# Substitutions in a nanobody against a DUF3224 protein

The target was a DUF3224 domain-containing protein from Gammaproteobacteria.

Target sequence: MKASGTFDINLDPQNDAFAPVGRIIIDKTYLGDLSGSGIGQMISKRTPDGHAAYAAIEEFNGELNGKSGGFTLLHQGLMSADSQQLHIQIIEGSGHGDLVGISGTLDIIQSEQSHSYQLHFELSED

Starting nanobody, numbered sequentially along the chain: EVQLVESGGGLVQPGGSLRLSCAASGRTFNPNDMGWFRQAPGKGRELVASIIIRDGSTYYPDSVEGRFTISRDNAKRMVYLQMNSLRAEDTAVYYCAAGLFGVNEKGYYYWGQGTQVTVSS

The predicted pose of the binder on its target:
């Protein structure tokens, strides 16, 4: 099954005195087939020669196609000036409300003035 | 909400210099990364400079290294791009951006509307 739409994002960098990597609180508003909020934390590192990595945990709460509930996303990204590998997946077992048993992956599609997503998901019962 | 407004674009001769400015306003100015991108007609956006605000580290692609310098003034909520030894191929719309990573456009979530730079005889 596929869900799509857009999101707005607000970033809130944190000042961790003893941490070697940057930490950021992410606050997304999802519009479209997902409707609700994504609150997360991200850590990242850039190397001097222009390679970067990030990891994030993001909590979605709201609706998916009118079904009320939420789930947790795990982000993993590896990037350079000319490549990126981005993997965003639903943590199995994290679904709650009407979304219990959800699994899947999220793709982010960036255009000139918008941030779009496609969620590829399944719902199953245990 | 963060808003970014570029200024300082214009017409300049080859070998000349130009300084772009980016004014940031809104909910917070203190983003993790700031960067400058450019886009020539019919081309994709290309990173030309970035700076990590926390530690001051910068990154430049080979095409502009030694000619372009990114800097910041946190008290004025400004980021600058000093462009020296300009060439015709530097002609593009230049965008200020703010976000998470200084390596490519997908790490940037706030964008200005752009300022035109034209290098021509």
């Amino acid at each position: 099954m596929k869900a799509s739409g857009t999101f707005d994002i607000n970033l809130d960098p944190q000042n961790d005195a003893f941490a070697p990597v940057g930490r950021i609180i992410i606050d997304k508003t999802y519009l479209g087939d997902l409707s609700g909020s994504g609150i997360g934390q991200m850590i990242s590192k850039r190397t001097p020669d222009g390679h970067a990595a990030y990891a994030a945990i993001e909590e979605f709460n709201g609706e998916l196609n009118g079904k009320s509930g939420g789930f947790t996303l795990l982000h993993q990204g590896l990037m350079s000036a000319d490549s990126q590998q981005l993997h965003i997946q639903i943590i199995e077992g994290s679904g709650h409300g009407d979304l219990v048993g959800i699994s899947g992956t999220l793709d982010i599609i960036q255009s000139e003035q918008s941030h779009s997503y496609q969620l590829h998901f399944e719902l199953s019962e245990d | 909400e963060v808003q970014l407004v570029e200024s300082g674009g214009g017409l300049v001769q080859p070998g000349g210099s130009l300084r772009l400015s980016c004014a940031a306003s809104g909910r917070t100015f203190n983003p993790n990364d700031m960067g400058w991108f450019r886009q020539a007609p019919g081309k994709g956006r290309e990173l030309v400079a970035s700076i990590i605000i926390r530690d001051g580290s910068t990154y430049y692609p080979d095409s502009v290294e030694g000619r372009f310098t990114i800097s910041r003034d946190n008290a004025k909520r400004m980021v600058y791009l000093q462009m020296n030894s300009l060439r015709a191929e530097d002609t593009a719309v230049y965008y200020c951006a703010a976000g998470l990573f200084g390596v490519n456009e997908k790490g940037y979530y706030y964008w200005g509307q752009g300022t035109q730079v034209t290098v021509s005889s």

All structures and binding effects were computed rather than measured, and may be mistaken.

## CDR2 and the far end of CDR3

The first candidate, R54H in the binder's CDR2, was predicted to leave binding about unchanged. The arginine had only grazed target P20, V21 and G22, whereas the histidine rested against target P13. One peripheral contact apparently replaced another, and the starting design remained the reference, the best design so far.

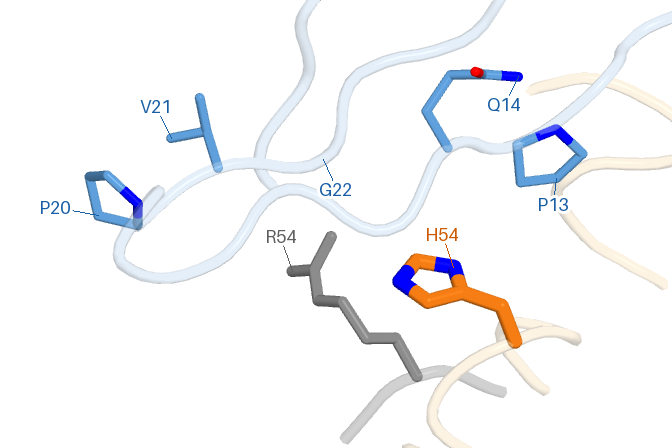
R54H near target P13, P20, V21 and G22, with the old side chain in gray, the new in orange and target residues in blue. Each close-up shows one of several predicted models, with close polar atoms joined by dashes; some don't hold up in repeat predictions, and the text doesn't count them.

With K106L + Y109A in CDR3, the modelled interaction got weaker. Binder K106 had lain against target Q84, and binder Y109 against target I9, L11 and H115. The candidate could not be placed reliably on the target. Losing the aromatic ring was a plausible cause, although the two substitutions were not separated.

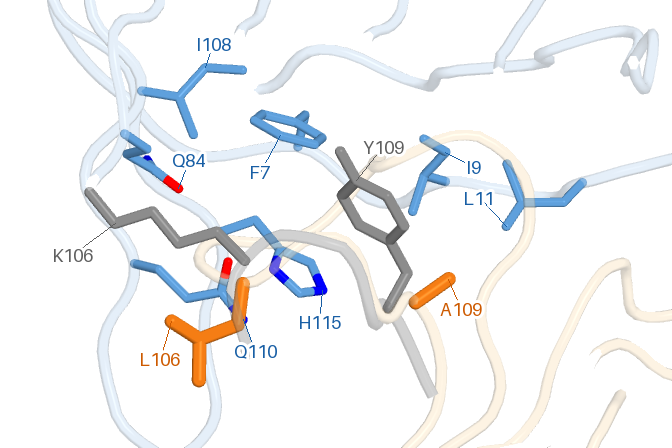
K106L + Y109A laid onto the reference's pose, with target I9, L11, Q84 and H115.

Y110K, one position further along CDR3, was predicted to be harmless but offered no gain and was not kept. The tyrosine had formed a hydrogen bond with the backbone of target I9, while the lysine found no lasting partner. That bond therefore seemed dispensable.

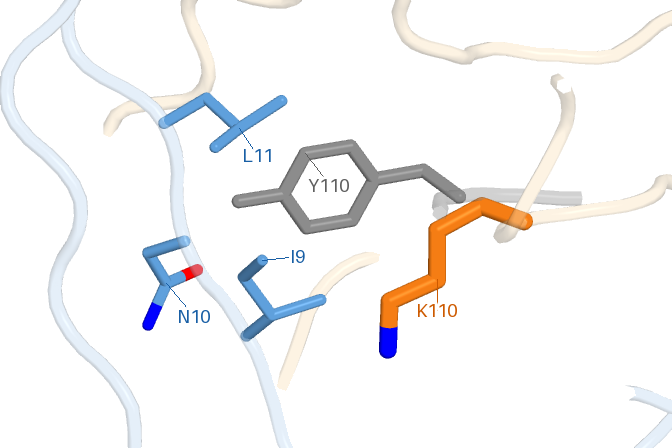
Y110K beside target I9, N10 and L11.

S50D + Y108L + Y110F, spanning CDR2 and CDR3, was predicted to diminish binding. The original residues had made hydrogen bonds to target R46, Q110 and I9, respectively. Aspartate might have seemed a natural partner for the target arginine, but no dependable arrangement emerged, and no single substitution could be blamed.

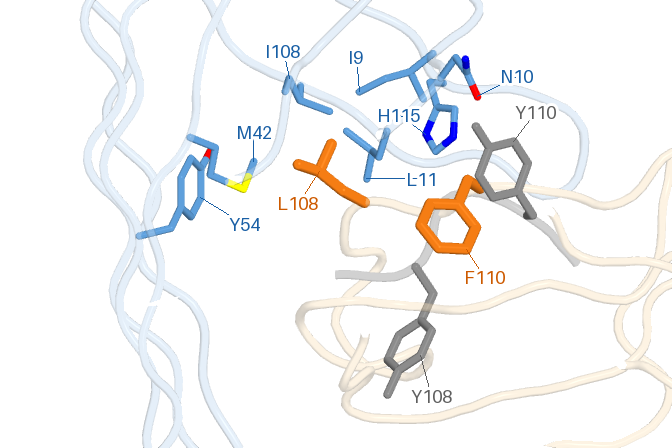
Y108L + Y110F among target I9, L11, M42, Y54 and H115.

## The body of CDR3 and its flanks

The CDR3 candidate L100M + K106D + G107F made the modelled interaction much stronger. Methionine kept the leucine's contacts with target L11, I24 and M42. Where lysine had simply leaned on target Q84, aspartate formed a hydrogen bond to it, and also met target Q110 through packing and a backbone hydrogen bond. Phenylalanine replaced a glycine that had no regular contact, and settled against target M79, Q84 and L86.

Elsewhere, binder R54 gained a hydrogen bond to the backbone of target A19, and binder V103 left target A52. Covering a hydrophobic patch and adding polar bonds beside it could both have contributed. All three substitutions were carried into the new reference.

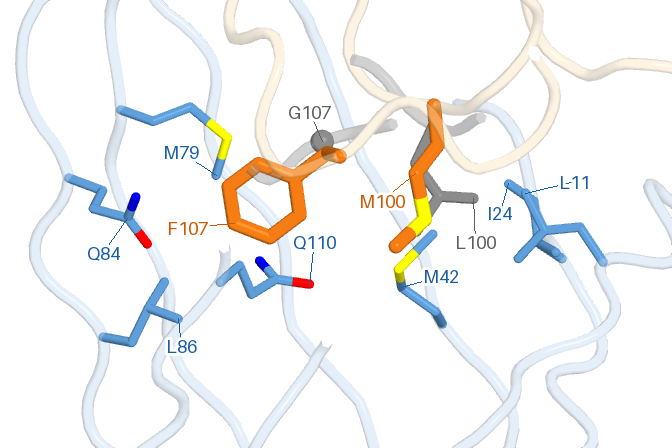
L100M + G107F with target L11, I24, M42, M79, Q84 and L86.

R54K + D106V + Y109K was predicted to be very harmful. Valine could not reproduce the aspartate's side-chain hydrogen bonding, and lysine put a charge where binder Y109 had covered target I9, L11 and H115. The shorter side chain at binder position 54 might also have missed target A19. These remained inferences, since the complex could not be modelled with confidence.

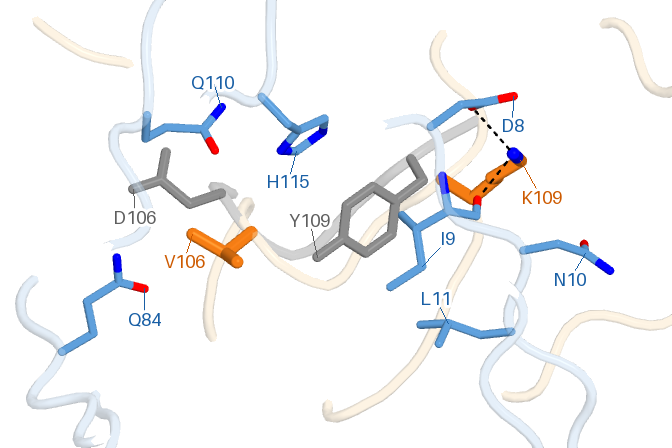
D106V + Y109K near target I9, L11, Q84, Q110 and H115.

Y110R was predicted to diminish binding sharply. In this reference the tyrosine only brushed target I9, N10 and L11, and the arginine added a salt bridge to target D8. However, binder G102 lost its backbone hydrogen bond to target R46, and binder V103 lost contact with target M79. Since lysine had been tolerated in the starting design, disturbance of the loop seemed a likelier explanation than positive charge alone.

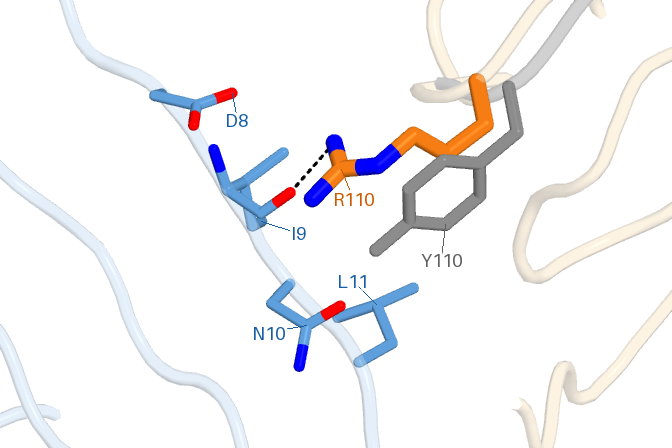
Y110R alongside target D8, I9, N10 and L11.

With Y59S + D106I + F107Y, the modelled interaction weakened. In CDR2, serine gave up the tyrosine's packing against target D49 and G50. Isoleucine touched target Q110 and S111 but lacked the aspartate's hydrogen bonds. Binder Y107 kept target M79 and bonded to target Q84, yet no longer reached target L86. Any of these losses might have outweighed the new contacts.

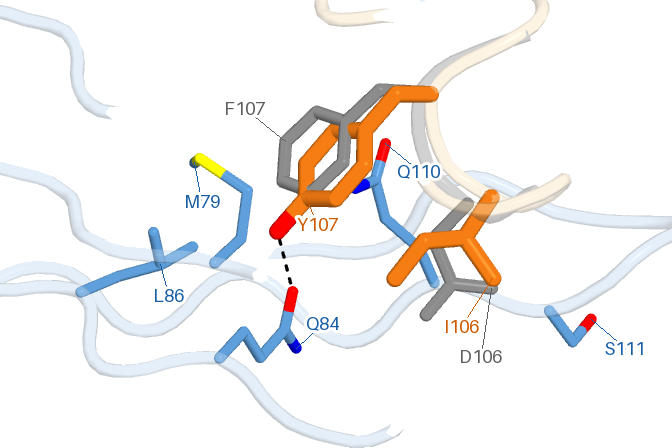
D106I + F107Y with target M79, Q84, L86, Q110 and S111.

## Glycines and packing residues within CDR3

G99E was predicted to do great harm to binding. The glycine had made only glancing contact with target L11, and the candidate had no trustworthy bound structure, so contacts did not explain the result. The loop may have needed glycine's small size or backbone freedom here.

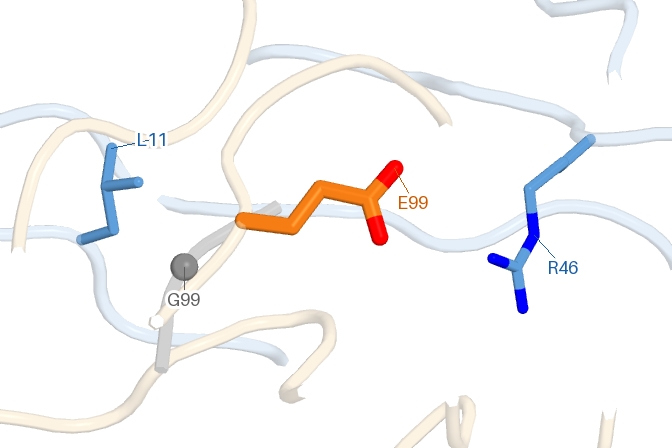
G99E shown with target L11 and R46.

Y109S left the modelled interaction far weaker. The tyrosine had packed against target I9, L11 and H115 and formed a hydrogen bond to target Q110; with serine, the binder's placement became uncertain. A small hydroxyl-bearing side chain apparently could not stand in for the ring. This single substitution also supported the suspicion that losing binder Y109 had hurt the earlier alanine and lysine candidates.

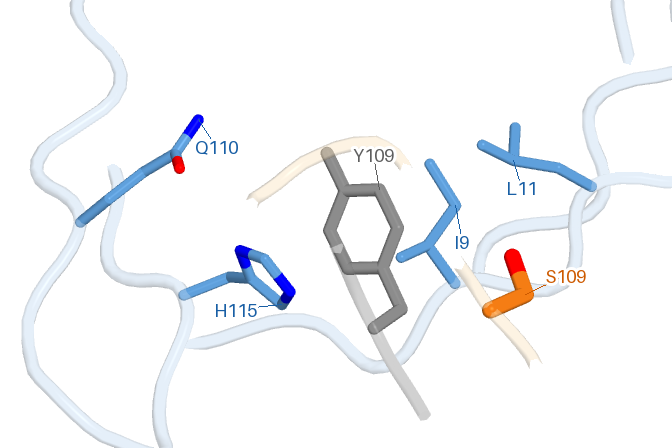
Y109S beside target I9, L11, Q110 and H115.

For G102P, the prediction was a large loss of binding. The glycine's backbone had formed a hydrogen bond to target R46, whereas proline made no persistent contact. Other positions changed too: binder R45 lost its salt bridge to target E112, and binder V103 left target M79. A few new contacts, including binder F101 against target A52, did not compensate. Proline restricts the backbone and has no amide hydrogen to donate, either of which could have unsettled this part of the loop.

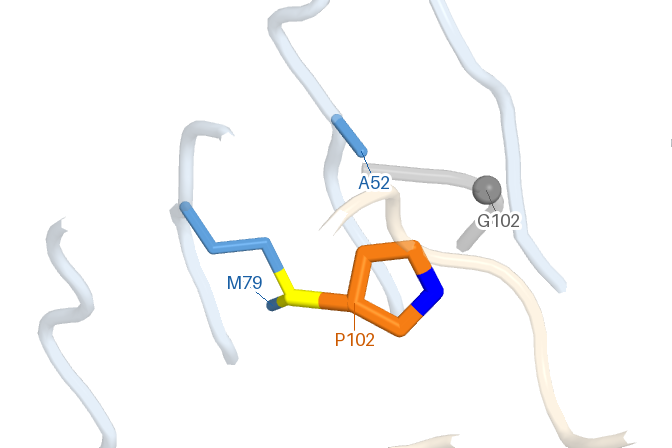
G102P with target A52 and M79, the reference binder laid onto the candidate's pose.

F107G, which restored the starting glycine, was predicted to diminish binding greatly. It removed the ring that had covered target M79, Q84 and L86, and no convincing complex remained. Because binder M100 and D106 were still present, the reversion isolated the phenylalanine as important to this reference. It did not show whether phenylalanine alone would have delivered the earlier gain.

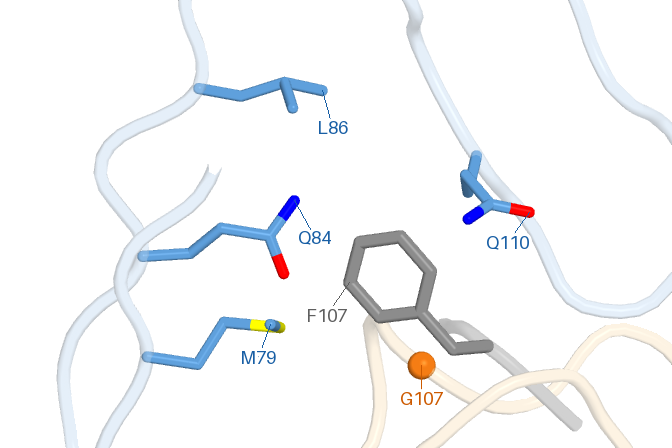
F107G near target M79, Q84, L86 and Q110.

Under V103M, the modelled interaction got much weaker. Valine had fitted between target R46 and G50 on one side and target M79 and S80 on the other, but methionine retained only the first pair. The salt bridge from binder R45 to target E112 also disappeared, although binder F107 gained a contact with target Y54. Hydrophobicity alone was apparently insufficient, and the site seemed to suit a compact, branched side chain better than a long, flexible one.

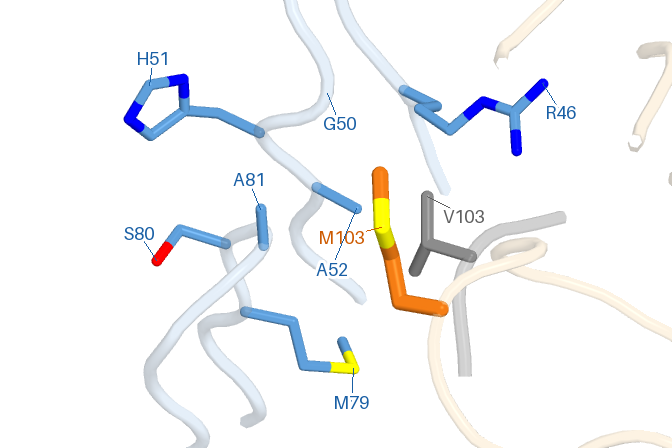
V103M among target R46, G50, M79 and S80.

G99M + N104L was predicted to be severely harmful. Binder N104 had formed hydrogen bonds to the backbone of target S80 and S83, which a leucine side chain could not supply. Methionine added bulk where glycine had scarcely met target L11. No reliable binding arrangement was found. Since replacing binder G99 with glutamate had been damaging on its own, this pair could not establish how much the asparagine mattered.

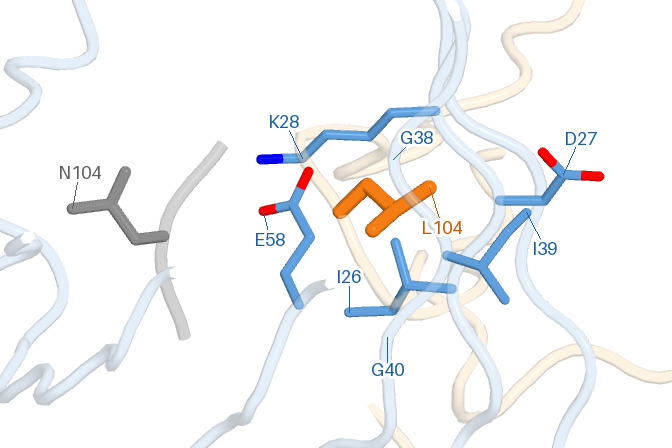
N104L laid onto the reference's pose, with target I26, D27, K28, I39 and E58.

## The rim of the interface

E105R in CDR3 was predicted to boost binding. The glutamate had had no consistent partner, whereas arginine formed a salt bridge with target E112. Binder W111, in the framework, also came to rest against that target residue. Reversing the charge probably turned an unproductive position near an acidic side chain into an attractive one. Unlike Y110R, this substitution gained its salt bridge without costing contacts elsewhere, and it became part of the reference.

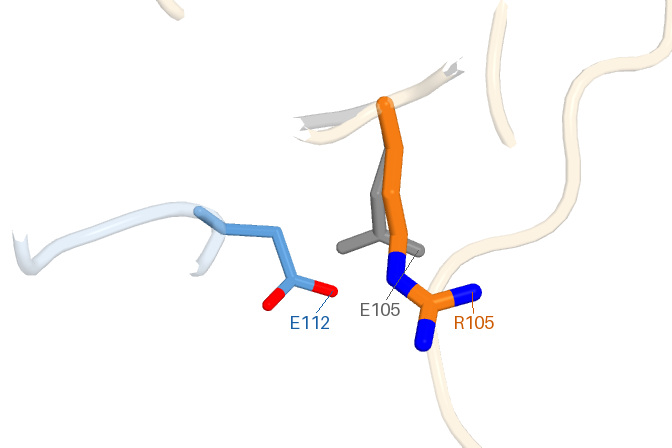
E105R beside target E112.

With R54H + Y110W, the modelled interaction got stronger. Binder R54 had bonded to the backbone of target A19 and touched target G22. Histidine formed hydrogen bonds to the backbone of target A19, P20 and V21, and lay against target P20, V21 and G22. In CDR3, tryptophan exchanged the tyrosine's hydrogen bond to target N10 for packing against target N10 and L11.

The compact, polar histidine ring seemed to suit the backbone of this target loop, while the broad tryptophan ring offered surface to the target strand. R54H alone had been neutral in the starting design, where it made different contacts, so its effect may have depended on the surrounding substitutions, or the tryptophan may have supplied the gain. Neither could be credited separately, and both were kept.

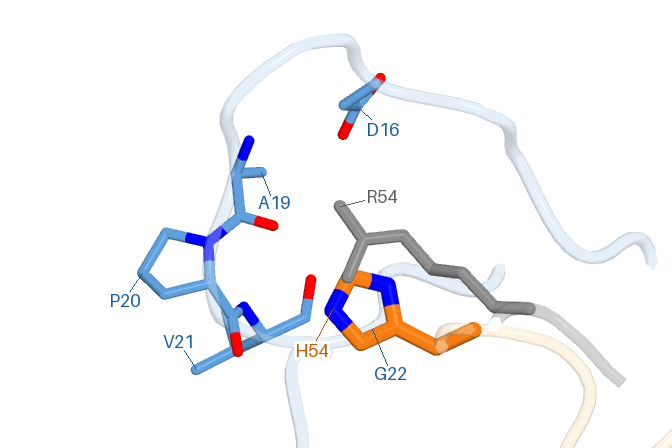
R54H with target D16, A19, P20, V21 and G22.

## The whole interface

The best design carried R54H + L100M + E105R + K106D + G107F + Y110W. Its modelled interaction was far stronger than that of the starting nanobody, and its interface was predicted with confidence.

Final nanobody sequence: EVQLVESGGGLVQPGGSLRLSCAASGRTFNPNDMGWFRQAPGKGRELVASIIIHDGSTYYPDSVEGRFTISRDNAKRMVYLQMNSLRAEDTAVYYCAAGMFGVNRDFYYWWGQGTQVTVSS

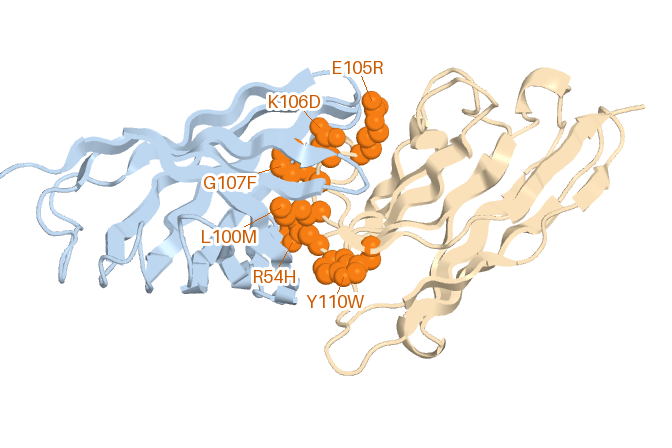
The final complex, with the target in pale blue, the binder in pale orange and the side chains that differ from the start as orange spheres.

The predictions favored a binder whose CDR3 covered the target's hydrophobic strand residues with closely fitting side chains. The clearest evidence was for phenylalanine at binder position 107 against target M79 and L86, tyrosine at 109 against target I9, L11 and H115, and a compact valine at 103 among target R46, G50, M79 and S80. Binder M100 and F101 extended this surface over target M42 and its neighbors, though neither was tested alone. Glycine was preferred at binder positions 99 and 102.

Around this core, the favored design placed polar groups beside matching partners: binder R105 with target E112, binder D106 with target Q84 and Q110, and binder N104 and H54 with the target backbone. Of these, only the arginine's benefit was isolated. The binder's CDR2 also engaged target R46 through S50, I52 and S57, while binder Y59 and W110 added aromatic packing at the edges.

The predictions argued against replacing those two glycines, removing the rings at binder positions 107 and 109, or lengthening the side chain at 103. Hydrophobic residues at binder position 106 appeared only in candidates predicted to be weaker, although always alongside other substitutions. A new salt bridge at the rim was favored only when the central contacts of CDR3 survived it.